# A nanobody against holo-[acyl-carrier-protein] synthase

Target, holo-[acyl-carrier-protein] synthase from Lysinibacillus: MIIGLGFDLIDLTRITQLLERNNSGLEKLFFTDLEREQFEKIKNMKRRIEWVAGRIAAKEAFVKAIGTGFAKNVGFQEIEIISNPLGKPEVKYLKPIELIFPAYHNVEFFLTITHSQLSAGAVVVIQGIPTIKE

Starting nanobody, numbered sequentially along the chain: EVQLVESGGGLVQTGGSLRLSCTASGSTGGFYNMGWYRQVPGTQYELVAGISISGRTYYEDSVKGRFTISRDNAKNTLYLQMNSLKPEDTGMYYCAGWFMGDNRYSWGQGTQVTVSS

The two are predicted to dock like this:
């Protein structure tokens, strides 16, 4: 059953300003080592802005999809989004799932990211099966 | 809108210490990622130290072992303890952070740190 749904939209100009203002370190606060490896392969500045905006929107959508109350357990570096070889982004939660969904098993995350000329957006859907007895 | 106000800058001799404070005000949720940036005039901003909501820390190599970042979530306050200060630490120090849900990276006005010989 669907147990979570989240959506977020981020203005590309805010990411542009962030990357222009920051000499170093931004990626170390927002991204895991594996995400940074993928980011470093992107040389075109427009694509770098879109990538950063899309990943931030996706992580915010993920947090919205799980609800609230576990912000300590659900920071930017506890959520990992890696594109597969075909370029499809996939989301993982890097801590035990019981910290965010203790009453469910077989929890799965579904993600899509898109962008326009001005914005990046992401949707996260979460499915799971109740583990409580009947 | 969130406002960030830095304090604790000043003039100090080489080897001295300063503690920078940054207080967040506003009706938003929490800061997720916060950091201290420094700028020597005419240069880009450099992230000196950062801290995530989960407590992960980052330090620029030149400050490791000398600077300590911390946060007090009850007071919405970020700290930078700066020990064993060197002349190359001289610059304008800015507090900055990301509010999840607002899609905004907020910056303070800065506080000057000057380290004399």
């Amino acid at each position: 059953m669907i147990i979570g749904l989240g959506f977020d939209l981020i203005d590309l100009t805010r990411i542009t300003q962030l990357l222009e203002r920051n000499n170093s370190g931004l990626e170390k606060l927002f991204f895991t080592d594996l995400e940074r490896e993928q980011f470093e392969k992107i040389k075109n500045m427009k694509r770098r802005i879109e990538w950063v905006a899309g990943r931030i929107a996706a992580k915010e959508a993920f947090v919205k999809a799980i609800g609230t109350g576990f912000a300590k357990n659900v920071g930017f570096q506890e959520i990992e989004i890696i594109s597969n070889p075909l370029g499809k982004p996939e989301v993982k939660y890097l801590k035990p799932i019981e910290l965010i969904f203790p009453a469910y098993h077989n929890v799965e995350f579904f993600l899509t990211i898109t962008h326009s000329q001005l914005s990046a957006g992401a949707v996260v859907v979460i499915q799971g099966i109740p583990t409580i007895k009947e | 809108e969130v406002q960030l106000v830095e304090s604790g800058g000043g003039l100090v001799q080489t080897g001295g210490s300063l503690r920078l404070s940054c207080t967040a005000s506003g009706s938003t949720g929490g800061f997720y990622n916060m950091g201290w940036y420094r700028q020597v005039p005419g240069t880009q901003y450099e992230l000196v130290a950062g801290i995530s909501i989960s407590g992960r820390t980052y330090y620029e190599d030149s400050v490791k072992g000398r600077f300590t970042i911390s946060r007090d979530n009850a007071k919405n306050t970020l700290y930078l303890q700066m020990n064993s200060l060197k002349p190359e630490d001289t610059g304008m120090y800015y507090c900055a952070g990301w509010f999840m849900g607002d899609n905004r990276y907020s910056w303070g006005q800065g506080t000057q740190v000057t380290v004399s010989s």

Every structure and outcome here was computed, and none was measured in the lab.

## CDR2 and CDR3

The first mutant combined Y58→F and N103→S, and predicted affinity held about level. F58 lay against target K28 as the tyrosine had. N103 had hydrogen-bonded to target D8, L9 and R14, whereas S103 bonded to target E60, perhaps compensating. The starting sequence remained the working design.

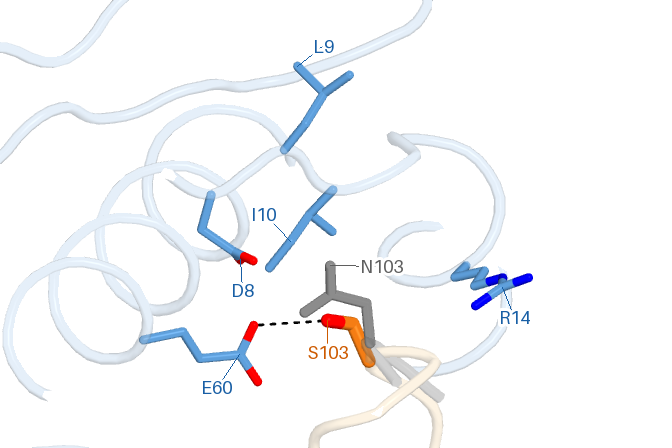
N103→S near target D8, L9, I10, R14 and E60, with the old side chain gray, the new one orange and target residues blue. Only one of the repeated predictions is pictured each time, with dashes for its possible hydrogen bonds; the description keeps to bonds found in a majority of the models.

In the computational screen, I51→F was predicted to strengthen binding, and it entered the working design. Both side chains only grazed target L29. Elsewhere, binder Y32 gained contact with target V63, while binder I53 and N103 lost some packing. These shifts did not clearly explain the gain.

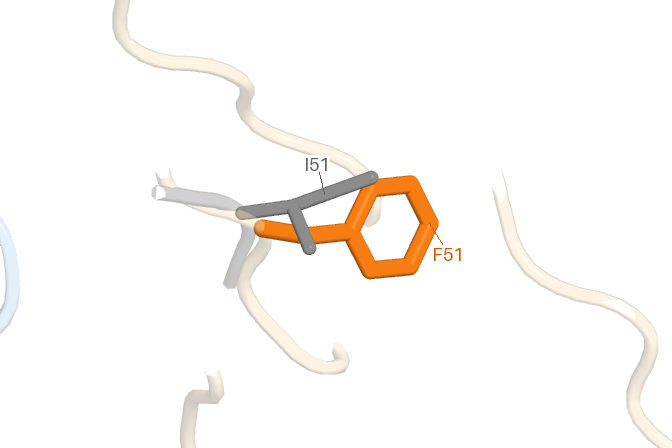
I51→F, with no target residue close enough to draw.

For R56→T, the binding outlook was strongly negative, and the mutation was dropped. The arginine had rested on target Q77 and formed a salt bridge with target E78. Threonine only brushed Q77, and was probably too short to engage the pair.

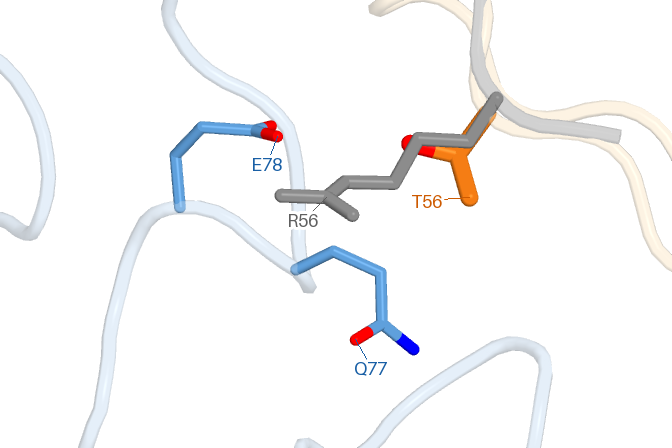
R56→T beside target Q77 and E78.

## CDR1 and CDR3 around target F70 and D8

According to the model, Y32→I with N103→H likely enhanced binding, and both were kept. Position 32 retained target F76 and traded target V63 for F70, placing an aliphatic side chain against aromatic rings. H103 kept the hydrogen bond to target D8, lost the one to the L9 backbone, and packed against D8 and I10. Either mutation could have supplied the gain.

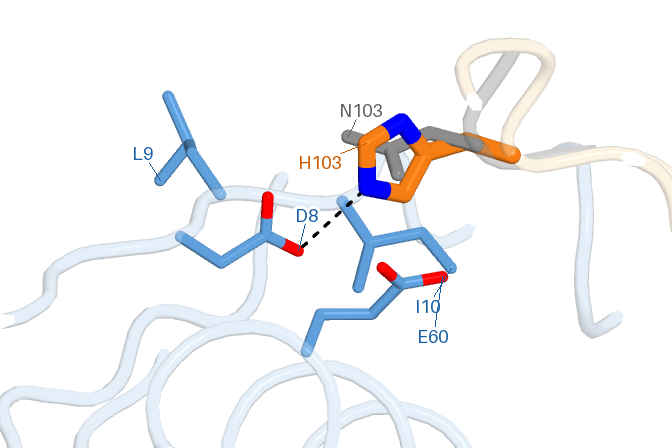
N103→H among target D8, L9, I10 and E60.

The mutant carrying I32→V and M100→R was a stronger predicted binder than the working design, and replaced it. The smaller valine still reached target F70 and F76. M100 had leaned on F70, while R100 hydrogen-bonded to its backbone, a natural partner for arginine's donor groups. The binder's framework also gained contacts with target S24 and L26, so no single cause stood out.

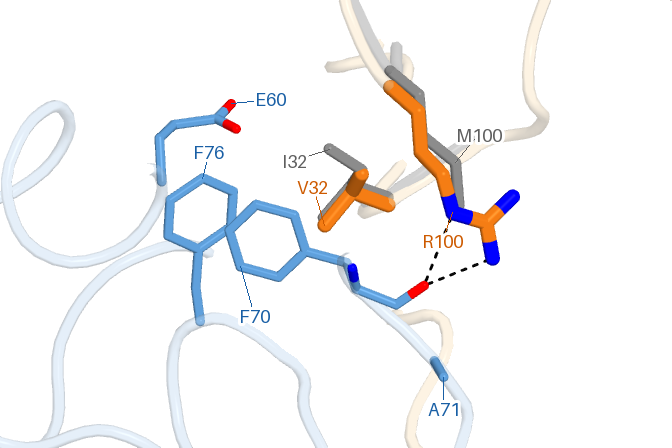
I32→V and M100→R with target E60, F70, A71 and F76.

## CDR2 and its neighbors

With Y58→L, predicted affinity stayed much the same, and the tyrosine was retained. Y58 had both hydrogen-bonded to and packed against target K28. Leucine lost the bond but touched K28 and L29. As with the earlier phenylalanine, nonpolar contact seemed sufficient.

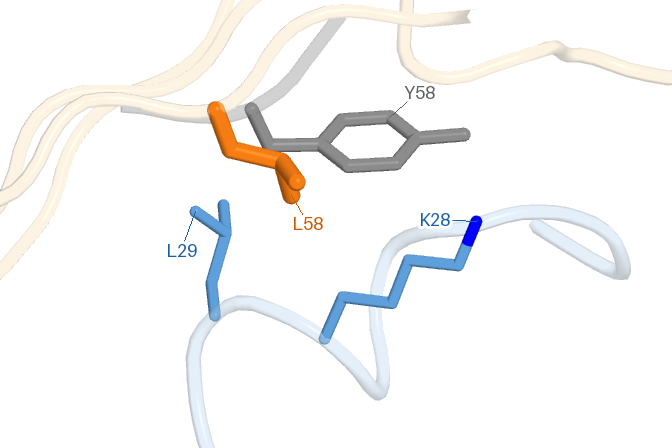
Y58→L beside target K28 and L29.

The screen predicted that R56→Q would leave binding essentially unchanged, so arginine stayed. Glutamine still lay against target Q77 and replaced the salt bridge to target E78 with a hydrogen bond. Set beside the threonine result, this suggested that reaching these residues mattered more than carrying a positive charge.

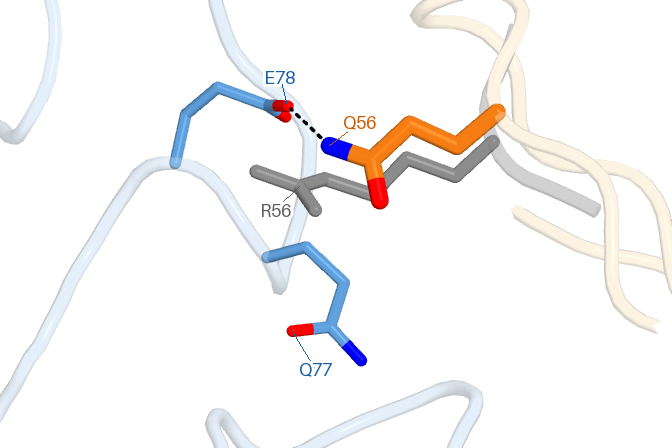
R56→Q beside target Q77 and E78.

The binding outlook for S52→G with H103→F was negative, and neither was kept. S52 had only skimmed target Q77, and glycine made no lasting contact. Phenylalanine, which lacks histidine's ring nitrogens, lost the hydrogen bond to target D8 and sat loosely near D8, R14 and E60. A nonpolar ring may have suited this charged patch poorly, though glycine could also have loosened CDR2.

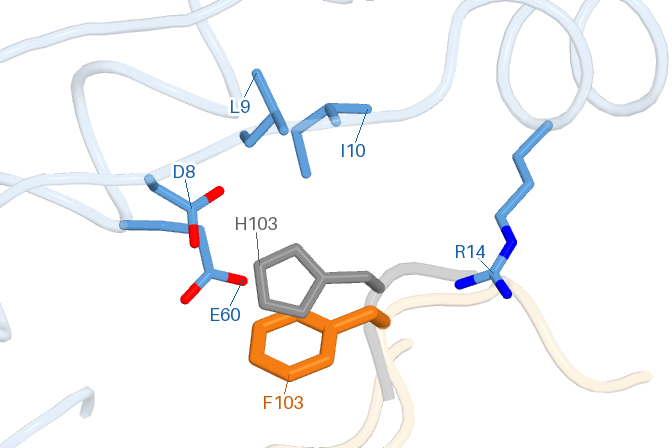
H103→F near target D8, L9, I10, R14 and E60.

## Contacts around target L29 and E78

By the model's account, N33→D with Y105→H likely diminished binding greatly, and the pair was discarded. D33 still touched target L29 but lost the bond to its backbone, plausibly because aspartate lacks asparagine's amide donor. Y105 had covered target L18, L26 and F30, whereas the smaller, more polar histidine reached only L18. Either loss could have been responsible.

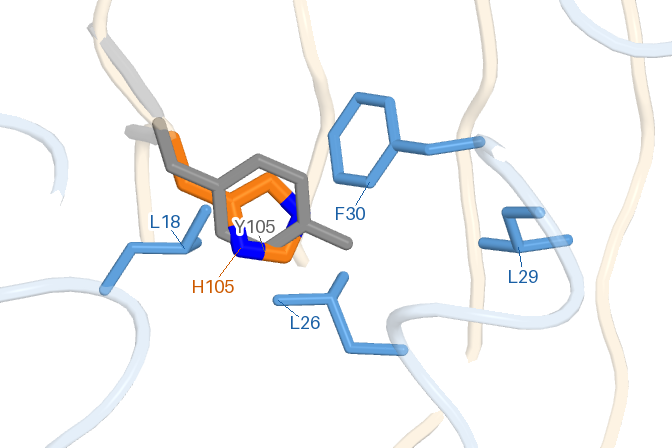
Y105→H with target L18, L26, L29 and F30.

The S54→T mutant was about equal to the working design in predicted binding and was not adopted. Threonine preserved serine's hydrogen bond to target E78 and added packing against target K72, V74 and E78. The extra methyl group apparently fitted without offering an advantage.

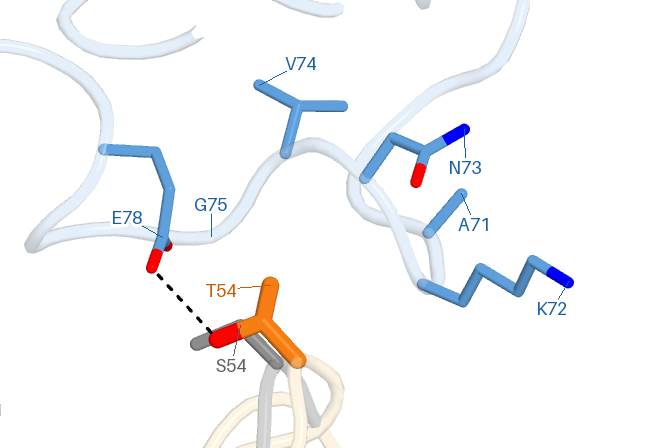
S54→T near target K72, V74 and E78.

As a result of N33→P, predicted affinity fell sharply, and asparagine stayed. Proline lost both the hydrogen bond and the packing with target L29. Binder M34 now met target L29 and F30, while binder V32 came away from target F70 and F76. Proline's constrained backbone probably reshaped CDR1, spreading the damage beyond one residue.

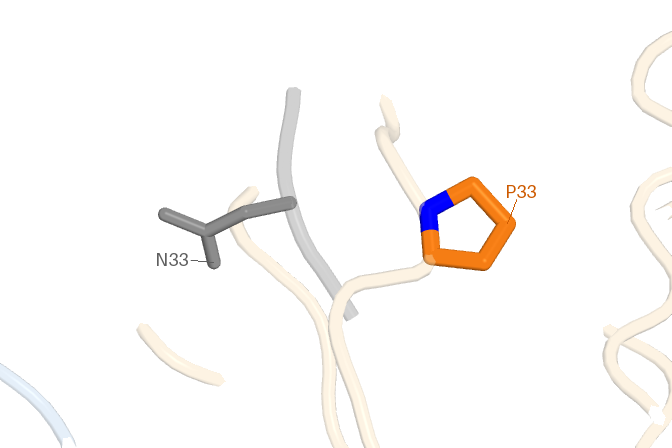
N33→P, with the old binder laid onto the new pose and no target residue close enough to draw.

In the screen, V32→F with R56→T was predicted to weaken binding severely, and both were rejected. F32 kept target F70 but lost F76. T56 gave up target Q77 and the salt bridge, hardly touching E78. Threonine had already been costly alone and might account for this result, leaving the effect of F32 uncertain.

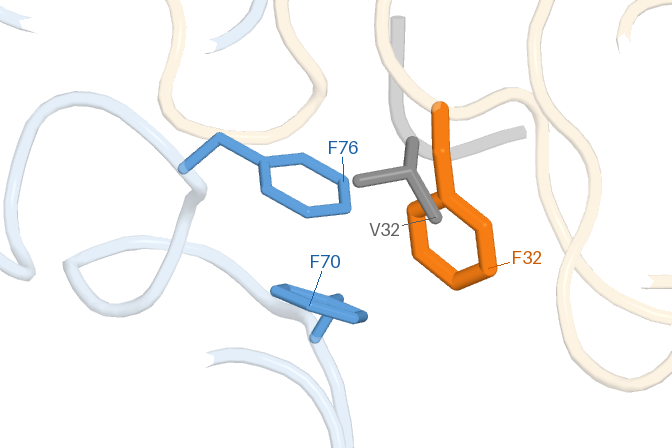
V32→F beside target F70 and F76.

## Across the three loops

For R104→D, the binding outlook was neutral, and the working design stood. R104 had rested against target R14 despite their like charges, and aspartate turned that contact into a salt bridge. Why this did not help was unclear, though water can blunt both attraction and repulsion between exposed charges.

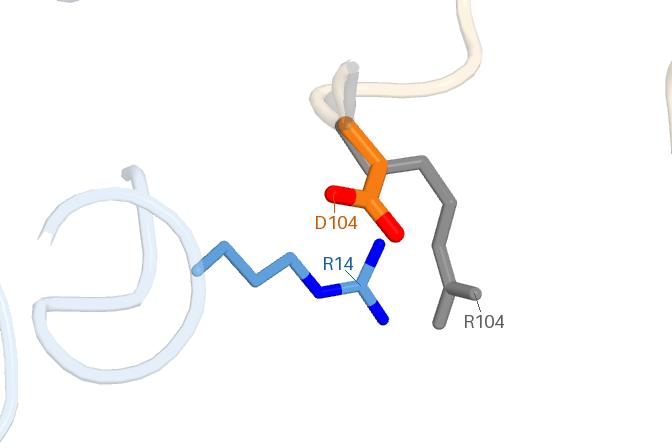
R104→D beside target R14.

From what the model showed, N33→S with F51→W likely had little effect on binding, and neither was carried forward. Serine lost the contacts with target L29 and touched target F76 instead. W51 lacked even phenylalanine's faint contact with L29. Unless tryptophan or nearby shifts compensated, the N33 hydrogen bond was dispensable, so its loss alone probably did not explain the aspartate and proline mutants.

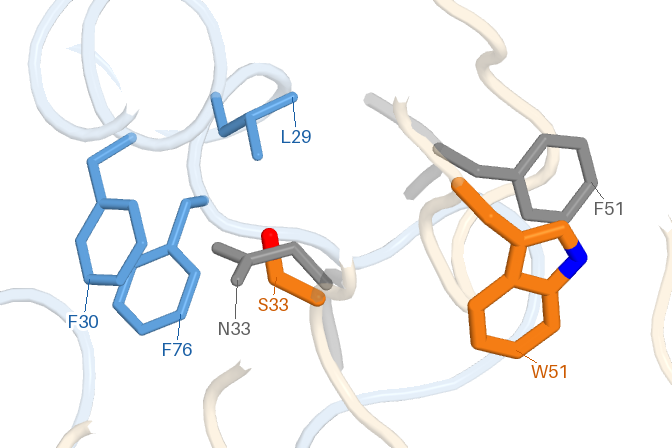
N33→S and F51→W with target L29, F30 and F76.

The mutant with S54→Y and R100→F was a far weaker predicted binder than the working design and was set aside. Y54 spread over target K72, N73, E78 and K95 but lost the hydrogen bond to E78. F100 packed against target E60, V63 and F70, without arginine's backbone bond. Broader contact apparently did not repay the lost bonds or added bulk, although the two mutations could not be separated.

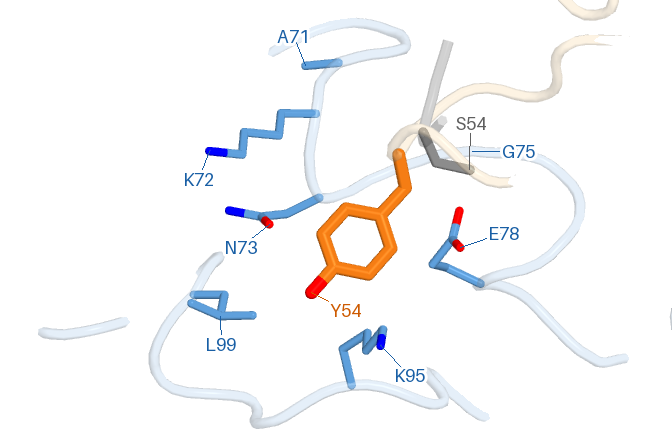
S54→Y among target K72, N73, E78 and K95.

## The whole interface

The best design carried Y32→V, I51→F, M100→R and N103→H. Its predicted binding was far better than the start's, and its interface was modelled with confidence.

Final nanobody: EVQLVESGGGLVQTGGSLRLSCTASGSTGGFVNMGWYRQVPGTQYELVAGFSISGRTYYEDSVKGRFTISRDNAKNTLYLQMNSLKPEDTGMYYCAGWFRGDHRYSWGQGTQVTVSS

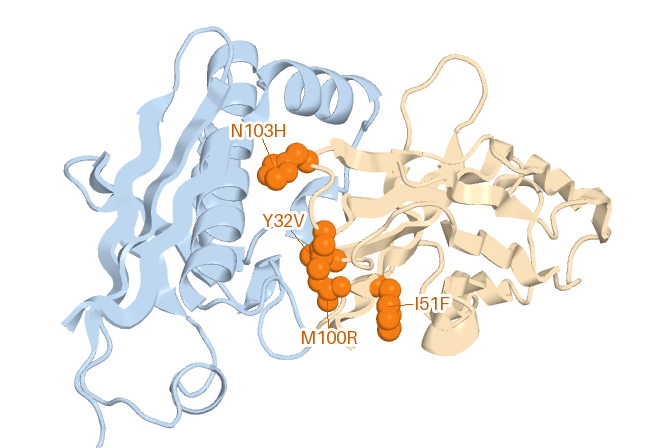
The final complex, with the target pale blue, the binder pale orange and side chains that differ from the start as orange spheres.

The predictions favored hydrophobic cover for the target's nonpolar surface. Binder V32 met target F70 and F76, and binder Y105 covered target L18, L26 and F30. Binder W98, never mutated, packed against target I10, F30, I56 and F76 and hydrogen-bonded to E60. Framework residues Y37, Q44, Y45, L47 and W107, also untested, lined the target stretch from R21 to L29. Phenylalanine was favored at binder position 51 despite making little contact.

At polar sites, the predictions favored side chains able to reach a hydrogen-bond partner. That meant arginine or glutamine at binder position 56 and serine or threonine at 54, both for target E78. The best design also had H103 for target D8 and R100 for the target F70 backbone, though each arrived with another mutation. Binder position 58 accepted aromatic or aliphatic residues, and 104 accepted either charge.

The clearest things to avoid were threonine at binder position 56 and proline at 33. Paired mutants also cast suspicion on D33, G52, H105 and aromatic replacements at 54, 100 and 103. Extra packing or a new salt bridge was not, by itself, enough to improve predicted binding.